Biochemist: The target is a DUF3243 domain-containing protein from Bacilli: MGLLQNWEQWTSFLGKQVSDAKESGMPNKMIEKAAVQIGEYLAKNVDPQNEQERVLSDLWSVAEKDEKQAIASCIMKLVQNKPQH

The starting nanobody is: QVQLVESGGGLVQPGGSLRLSCVDSRSFNGVTIMNWYRQAPGKERELVAALLINDIEVYADSVKGRFTISRDNAKNTVYLQMRDLKPEDTAVYYCNLRRSSGNPKSPWGQGTQVTVSS

Here is the predicted structure of the unmutated complex.
Amino acid sequence: MGLLQNWEQWTSFLGKQVSDAKESGMPNKMIEKAAVQIGEYLAKNVDPQNEQERVLSDLWSVAEKDEKQAIASCIMKLVQNKPQH
Amino acid sequence: QVQLVESGGGLVQPGGSLRLSCVDSRSFNGVTIMNWYRQAPGKERELVAALLINDIEVYADSVKGRFTISRDNAKNTVYLQMRDLKPEDTAVYYCNLRRSSGNPKSPWGQGTQVTVSS
């Protein structure tokens, strides 16, 4: 069962990666650029493994460059400030 | 004893090239981010390039297209290849490695001076 199989595991992993980058002193704009590169890689090479990923994949497929940056920015905020239940 | 040693700096004319090296006494196992920073006189240290998981490369806008970060795990070395150097690139360059264990900040090395002038 891979990291992408479970939305909660995936978002937790991303949250840790964003936190580590911030602790290295990476500005949010650099982190955002990395997130867009990761998104492009996933869109090319990885099929969605759940409904959340399918929705993201569909949005990405129609997004223009500035919209992809906005999606990446929203994901970064989501994984950093995700409420715990 | 953990030490990062930067080298490869020097005096170069505008348009020139340099390759910086950063050697760590420890293996790169567990390193999650490899960073190059620079600090010009009177300015704050800024991140210029980073190598993330899966070798994803991220650059500051001021150096994108001119600098390339890379690594050689066999030599425990991180490189910064600098091309088309400009006077604005004049600074002391530092590397720093972040490890997955969340340990306290690694000590900074002495850095390597890059001077770009005609």

Structural biologist: All structures and outcomes here are computed predictions, with no measurements behind them.

Biochemist: Numbering sequentially along each chain, what does the nanobody substitution S100->Y in CDR3 do?

Structural biologist: The starting design, our reference, has no reliable placement on the target, so S100 has no assignable partners. The candidate ranks lower. It cannot be placed either, leaving the drop unexplained.

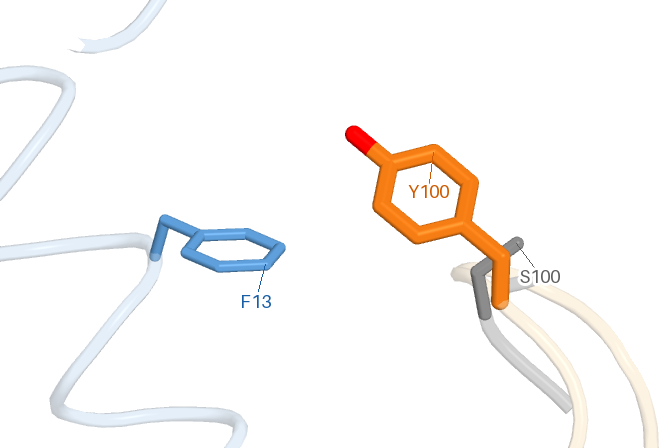
S100->Y near target F13, with the old binder laid onto the new pose, the old side chain gray, the new one orange and target residues blue. Each close-up shows one of several predicted models, with close polar atoms joined by dashes; the text goes by what most predictions agree on, which may be fewer bonds.

Biochemist: And T32->I in CDR1?

Structural biologist: T32's partners are equally unknown. This is a poorer predicted binder. Isoleucine removes a hydroxyl, but without a settled pose I cannot say whether that matters.

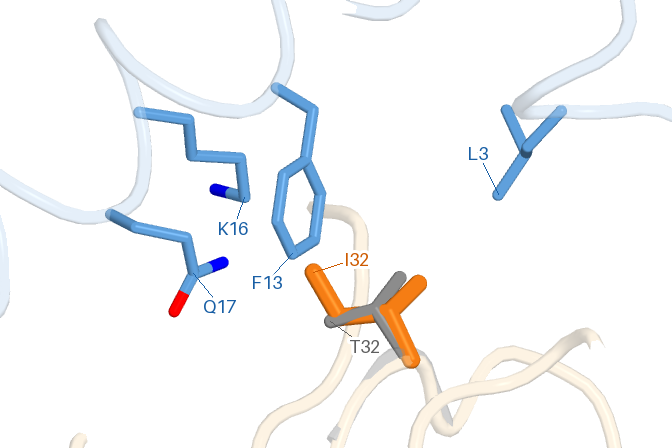
T32->I with target L3, F13, K16 and Q17, the old binder laid onto the new pose.

Biochemist: What about N29->V, in the same loop?

Structural biologist: N29 has no defined contacts, and the ranking is essentially unchanged. The hydrophobic replacement leaves the placement uncertain, and the reference stays.

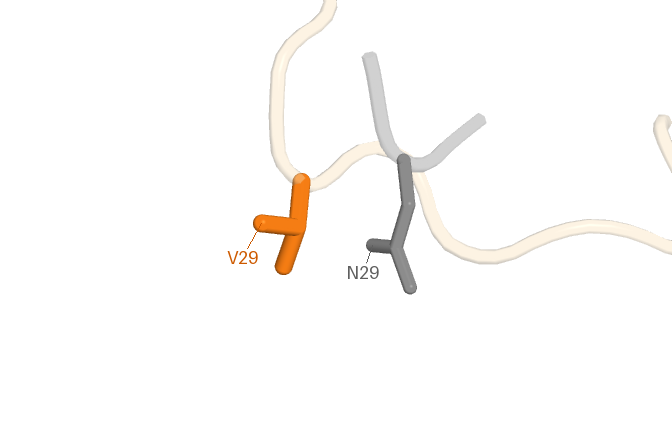
N29->V, with no target residue near enough to draw.

Biochemist: What happens with N35->D, at the end of CDR1?

Structural biologist: Again I cannot name the old partners. The substitution is expected to hurt. It turns a neutral amide into a negative charge, but no dependable pose shows the cause.

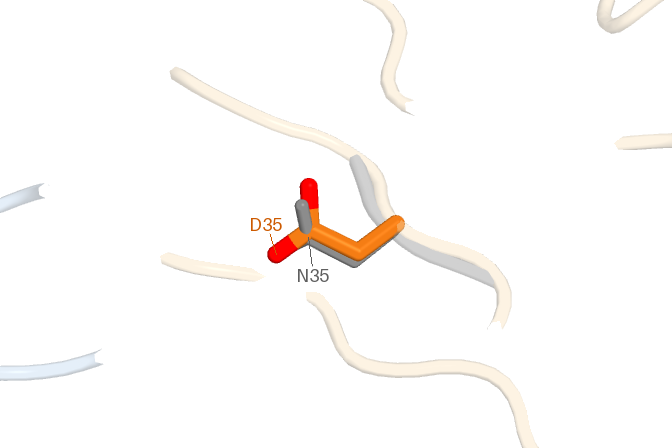
N35->D, the old binder laid onto the new pose, with no target residue near enough to draw.

Biochemist: How does L52->F in CDR2 fare?

Structural biologist: L52 has no established contacts. The candidate ranks higher and becomes the reference. The nanobody now takes a definite pose, with F52 against target M26 and A34. The larger, flat ring probably fills this hydrophobic patch better than leucine.

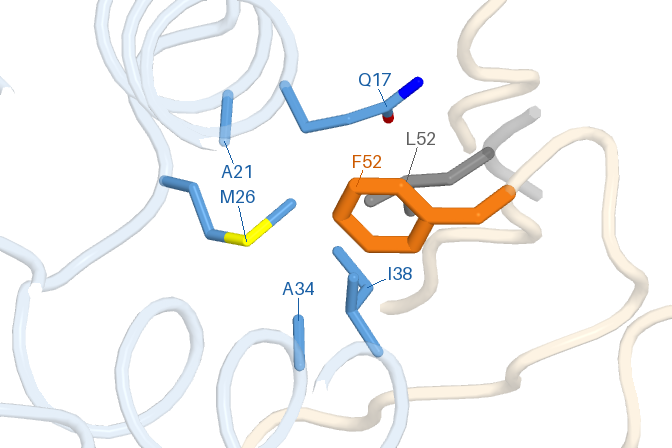
L52->F among target Q17, A21, M26, A34 and I38.

Biochemist: And R98->K in CDR3?

Structural biologist: R98 lies against target D20 and E23, forming salt bridges with both. The modelled interaction gets stronger, so lysine is kept. K98 touches both acids but bridges only to E23. The contacts do not explain the gain, though a slimmer cation may fit more easily.

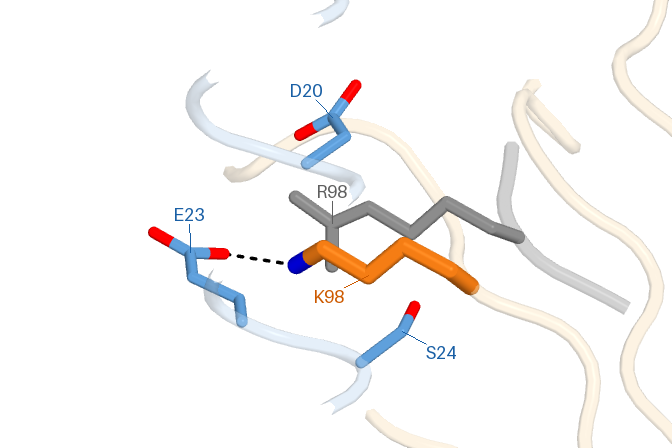
R98->K beside target D20, E23 and S24.

Biochemist: What does I56->Y do in CDR2?

Structural biologist: I56 rests on target A34, Q37 and I38. This candidate ranks lower and is dropped. Y56 meets target K33, A34 and Q37, and the pose shifts. Binder T32 gains target Q17 and binder Y37 gains target S24, but binder L47 and V58 lose target M30 and M26, respectively, and binder E57 loses its backbone hydrogen bond to Q37. The ring seems too bulky here.

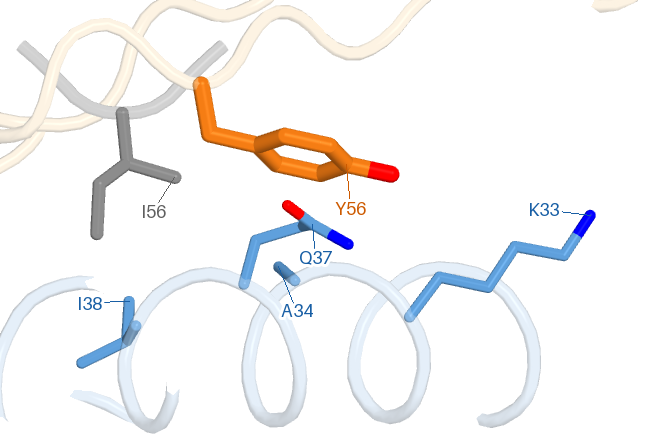
I56->Y with target K33, A34, Q37 and I38.

Biochemist: What about I33->W/I56->Q?

Structural biologist: I33 in CDR1 contacts target D20 and A21, while I56 sits on A34, Q37 and I38. The pair is predicted to destabilize the complex severely, and no reliable pose remains. Tryptophan may crowd the helix, or glutamine may sacrifice hydrophobic contact; their effects cannot be separated.

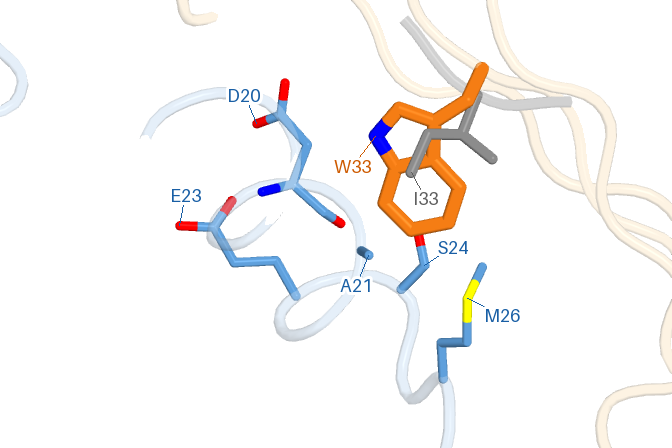
I33->W with target D20, A21, E23, S24 and M26, the variant laid onto the earlier pose.

Biochemist: And T32->R/N35->W, both in CDR1?

Structural biologist: T32 touches and hydrogen-bonds to target D20, and N35 hydrogen-bonds to target S24. This is a far poorer predicted binder, without a clear placement. Large side chains plausibly cannot fit where these short polar ones do, though either could be responsible.

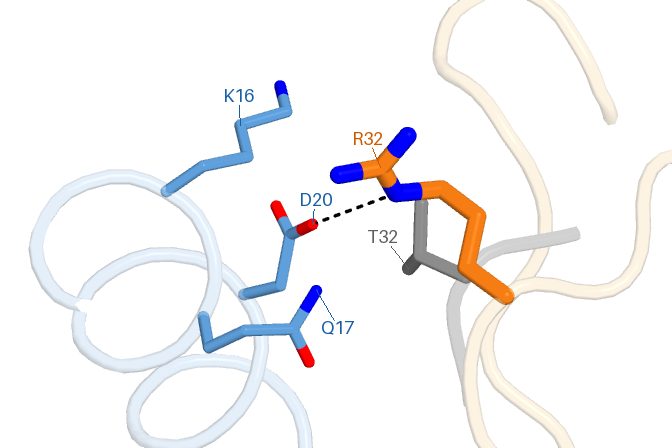
T32->R near target K16, Q17 and D20.

Biochemist: How about I56->Y/K98->L?

Structural biologist: I56 covers target A34, Q37 and I38; K98 touches D20 and pairs with E23. The candidate ranks far lower and loses its defined pose. Since Y56 alone costs less, leucine probably adds damage by removing the positive charge beside those acids.

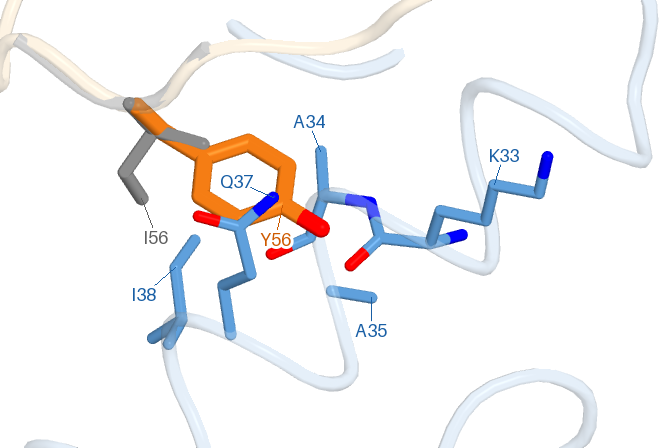
I56->Y with target K33, A34, A35, Q37 and I38, the variant laid onto the earlier pose.

Biochemist: What comes of N54->Y/K105->L, in CDR2 and CDR3?

Structural biologist: Neither old residue contacts the target consistently. The pair is predicted to stabilize the complex and joins the reference. Y54 lies against target I38, Y41 and L42, while L105 only grazes E23 and S24. Binder I53 gains target F13, and binder S101's backbone bonds to D20, although binder I56 and V58 lose target A34 and M26, respectively. The new aromatic packing looks the likelier contributor, but this pair cannot establish that.

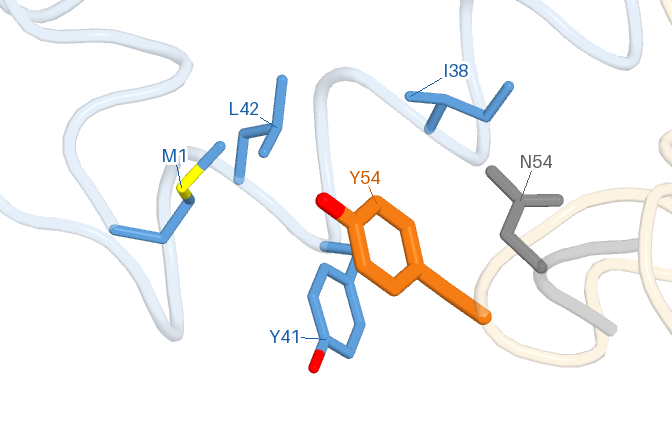
N54->Y with target M1, I38, Y41 and L42.

Biochemist: And T32->K/K98->Q?

Structural biologist: T32 hydrogen-bonds to target D20, while K98 touches D20 and bridges to E23. The modelled interaction gets much weaker. K32 lies against target F13 and Q17, and Q98 touches D20 and bonds to its backbone. Binder I33, N35 and I53 lose target D20, S24 and F13, respectively. Disrupting the polar network around the acids is a likely cause, with neither substitution isolated.

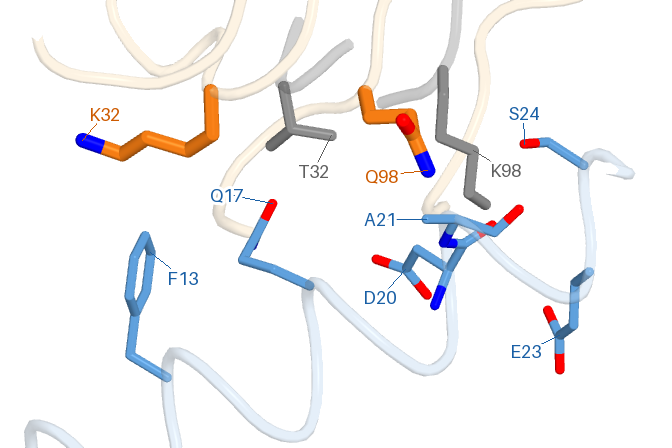
T32->K/K98->Q among target F13, Q17, D20, A21, E23 and S24.

Biochemist: What does I33->V/Y54->K do?

Structural biologist: I33 meets target D20 and A21, and Y54 meets I38, Y41 and L42. The combination is expected to hurt badly, and the placement becomes uncertain. Valine might leave a gap, or lysine might put a charge against a hydrophobic surface.

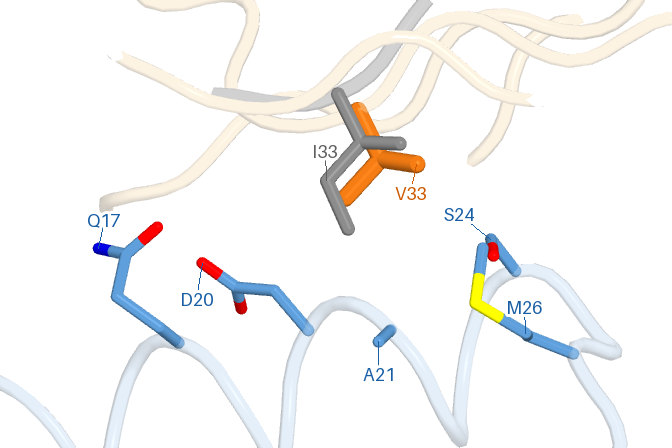
I33->V near target Q17, D20, A21, S24 and M26.

Biochemist: And Y54->G by itself?

Structural biologist: That removes the ring touching target I38, Y41 and L42. The candidate ranks lower, so tyrosine stays. G54 makes no lasting contact, and binder I53 loses target F13, although binder S101 gains a hydrogen bond to target K16's backbone. This suggests the ring matters, though glycine may also loosen the loop.

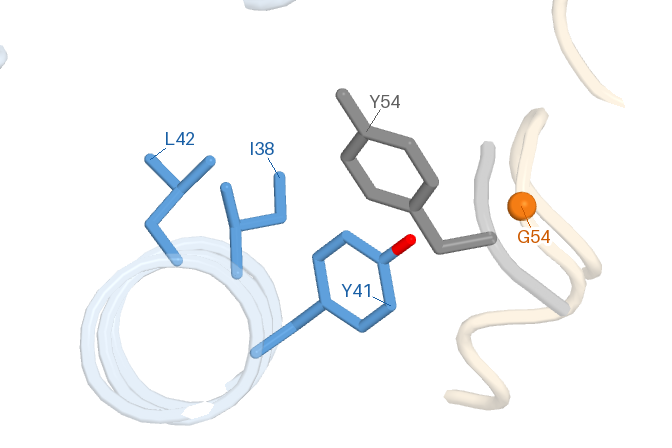
Y54->G beside target I38, Y41 and L42.

Biochemist: How does E57->T/Y59->F in CDR2 fare?

Structural biologist: E57's backbone hydrogen-bonds to target Q37, and Y59 just brushes target M30 and K33. The candidate ranks about level, and the reference is retained. Both replacements keep those contacts, presumably because a backbone bond and a glancing touch depend little on these side chains.

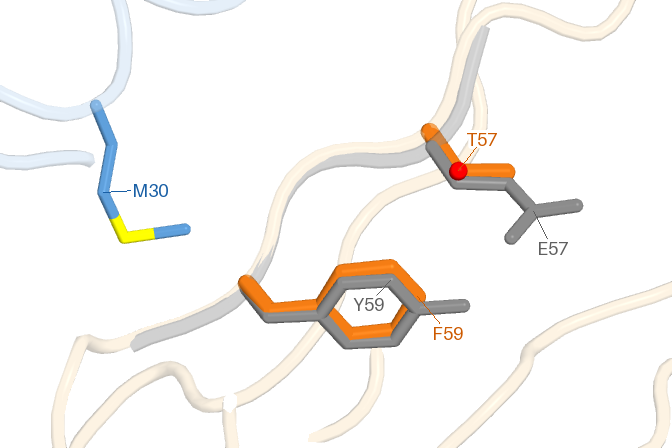
E57->T/Y59->F with target M30.

Biochemist: What about I53->F in CDR2?

Structural biologist: I53 touches target F13. The result is a better predicted binder and the new reference. F53 reaches target W10, F13, Q17 and I38, so the broader ring probably spans an aromatic, largely hydrophobic patch that isoleucine only borders.

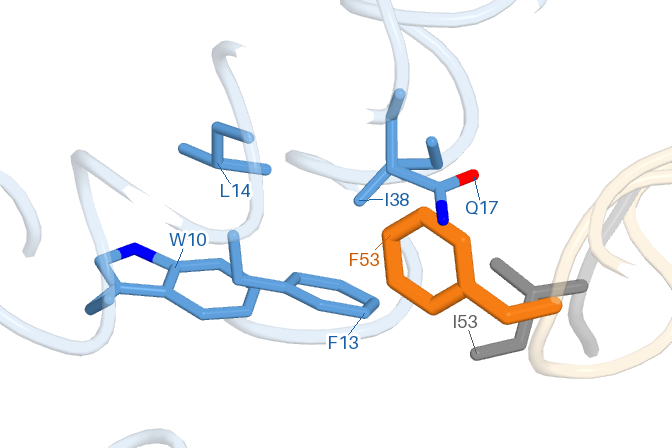
I53->F among target W10, F13, L14, Q17 and I38.

Biochemist: And T32->S/E57->P?

Structural biologist: T32 hydrogen-bonds to target D20, and E57's backbone to target Q37. The candidate ranks higher, and both substitutions are kept. S32 touches D20 and hydrogen-bonds to both it and target Q17, P57 preserves the backbone bond, and binder V58 regains target M26. Serine may position its hydroxyl more freely, or proline may steady the backbone; neither can take sole credit.

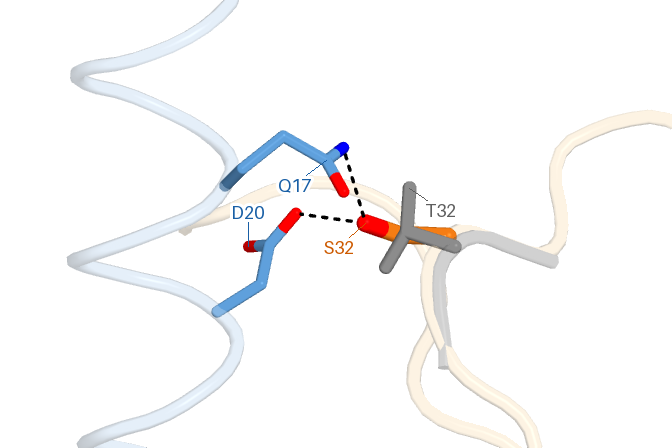
T32->S beside target Q17 and D20.

Biochemist: Which design is best overall?

Structural biologist: The one carrying T32->S/L52->F/I53->F/N54->Y/E57->P/R98->K/K105->L, which ranks far higher than the start and has a confidently predicted interface: QVQLVESGGGLVQPGGSLRLSCVDSRSFNGVSIMNWYRQAPGKERELVAALFFYDIPVYADSVKGRFTISRDNAKNTVYLQMRDLKPEDTAVYYCNLKRSSGNPLSPWGQGTQVTVSS

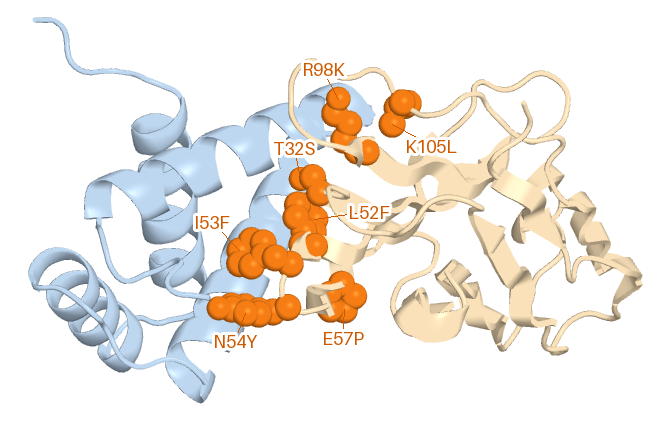
The whole final complex, with the target pale blue, the binder pale orange and side chains that differ from the start as orange spheres.

Biochemist: So what does this target want from a binder?

Structural biologist: The predictions favor an aromatic CDR2 against the target's helices. In the final model, binder F52 covers target A21, M26 and A34, binder F53 spans W10, F13, Q17 and I38, and binder Y54 rests on Y41. Aliphatic side chains complete the packing: binder I33 on target D20 and A21, binder I56 on Q37, I38 and Y41, and binder L47 and V58 around M26 and M30.

Alongside, they favor lysine at binder position 98, paired with target E23, and short polar side chains at 32 and 35, bonding to target Q17, D20 and S24. Binder S101 also bonds to target D20 and E23, and framework D61 forms a salt bridge with target K33. Binder position 57 contributes through its backbone and appears tolerant.

The predictions disfavor tyrosine at 56 and stripping the ring from 54. With less certainty, because the substitutions come in pairs, they also disfavor long cations at 32, resizing 33, bulk at 35, lysine at 54, glutamine at 56 and losing the positive charge at 98.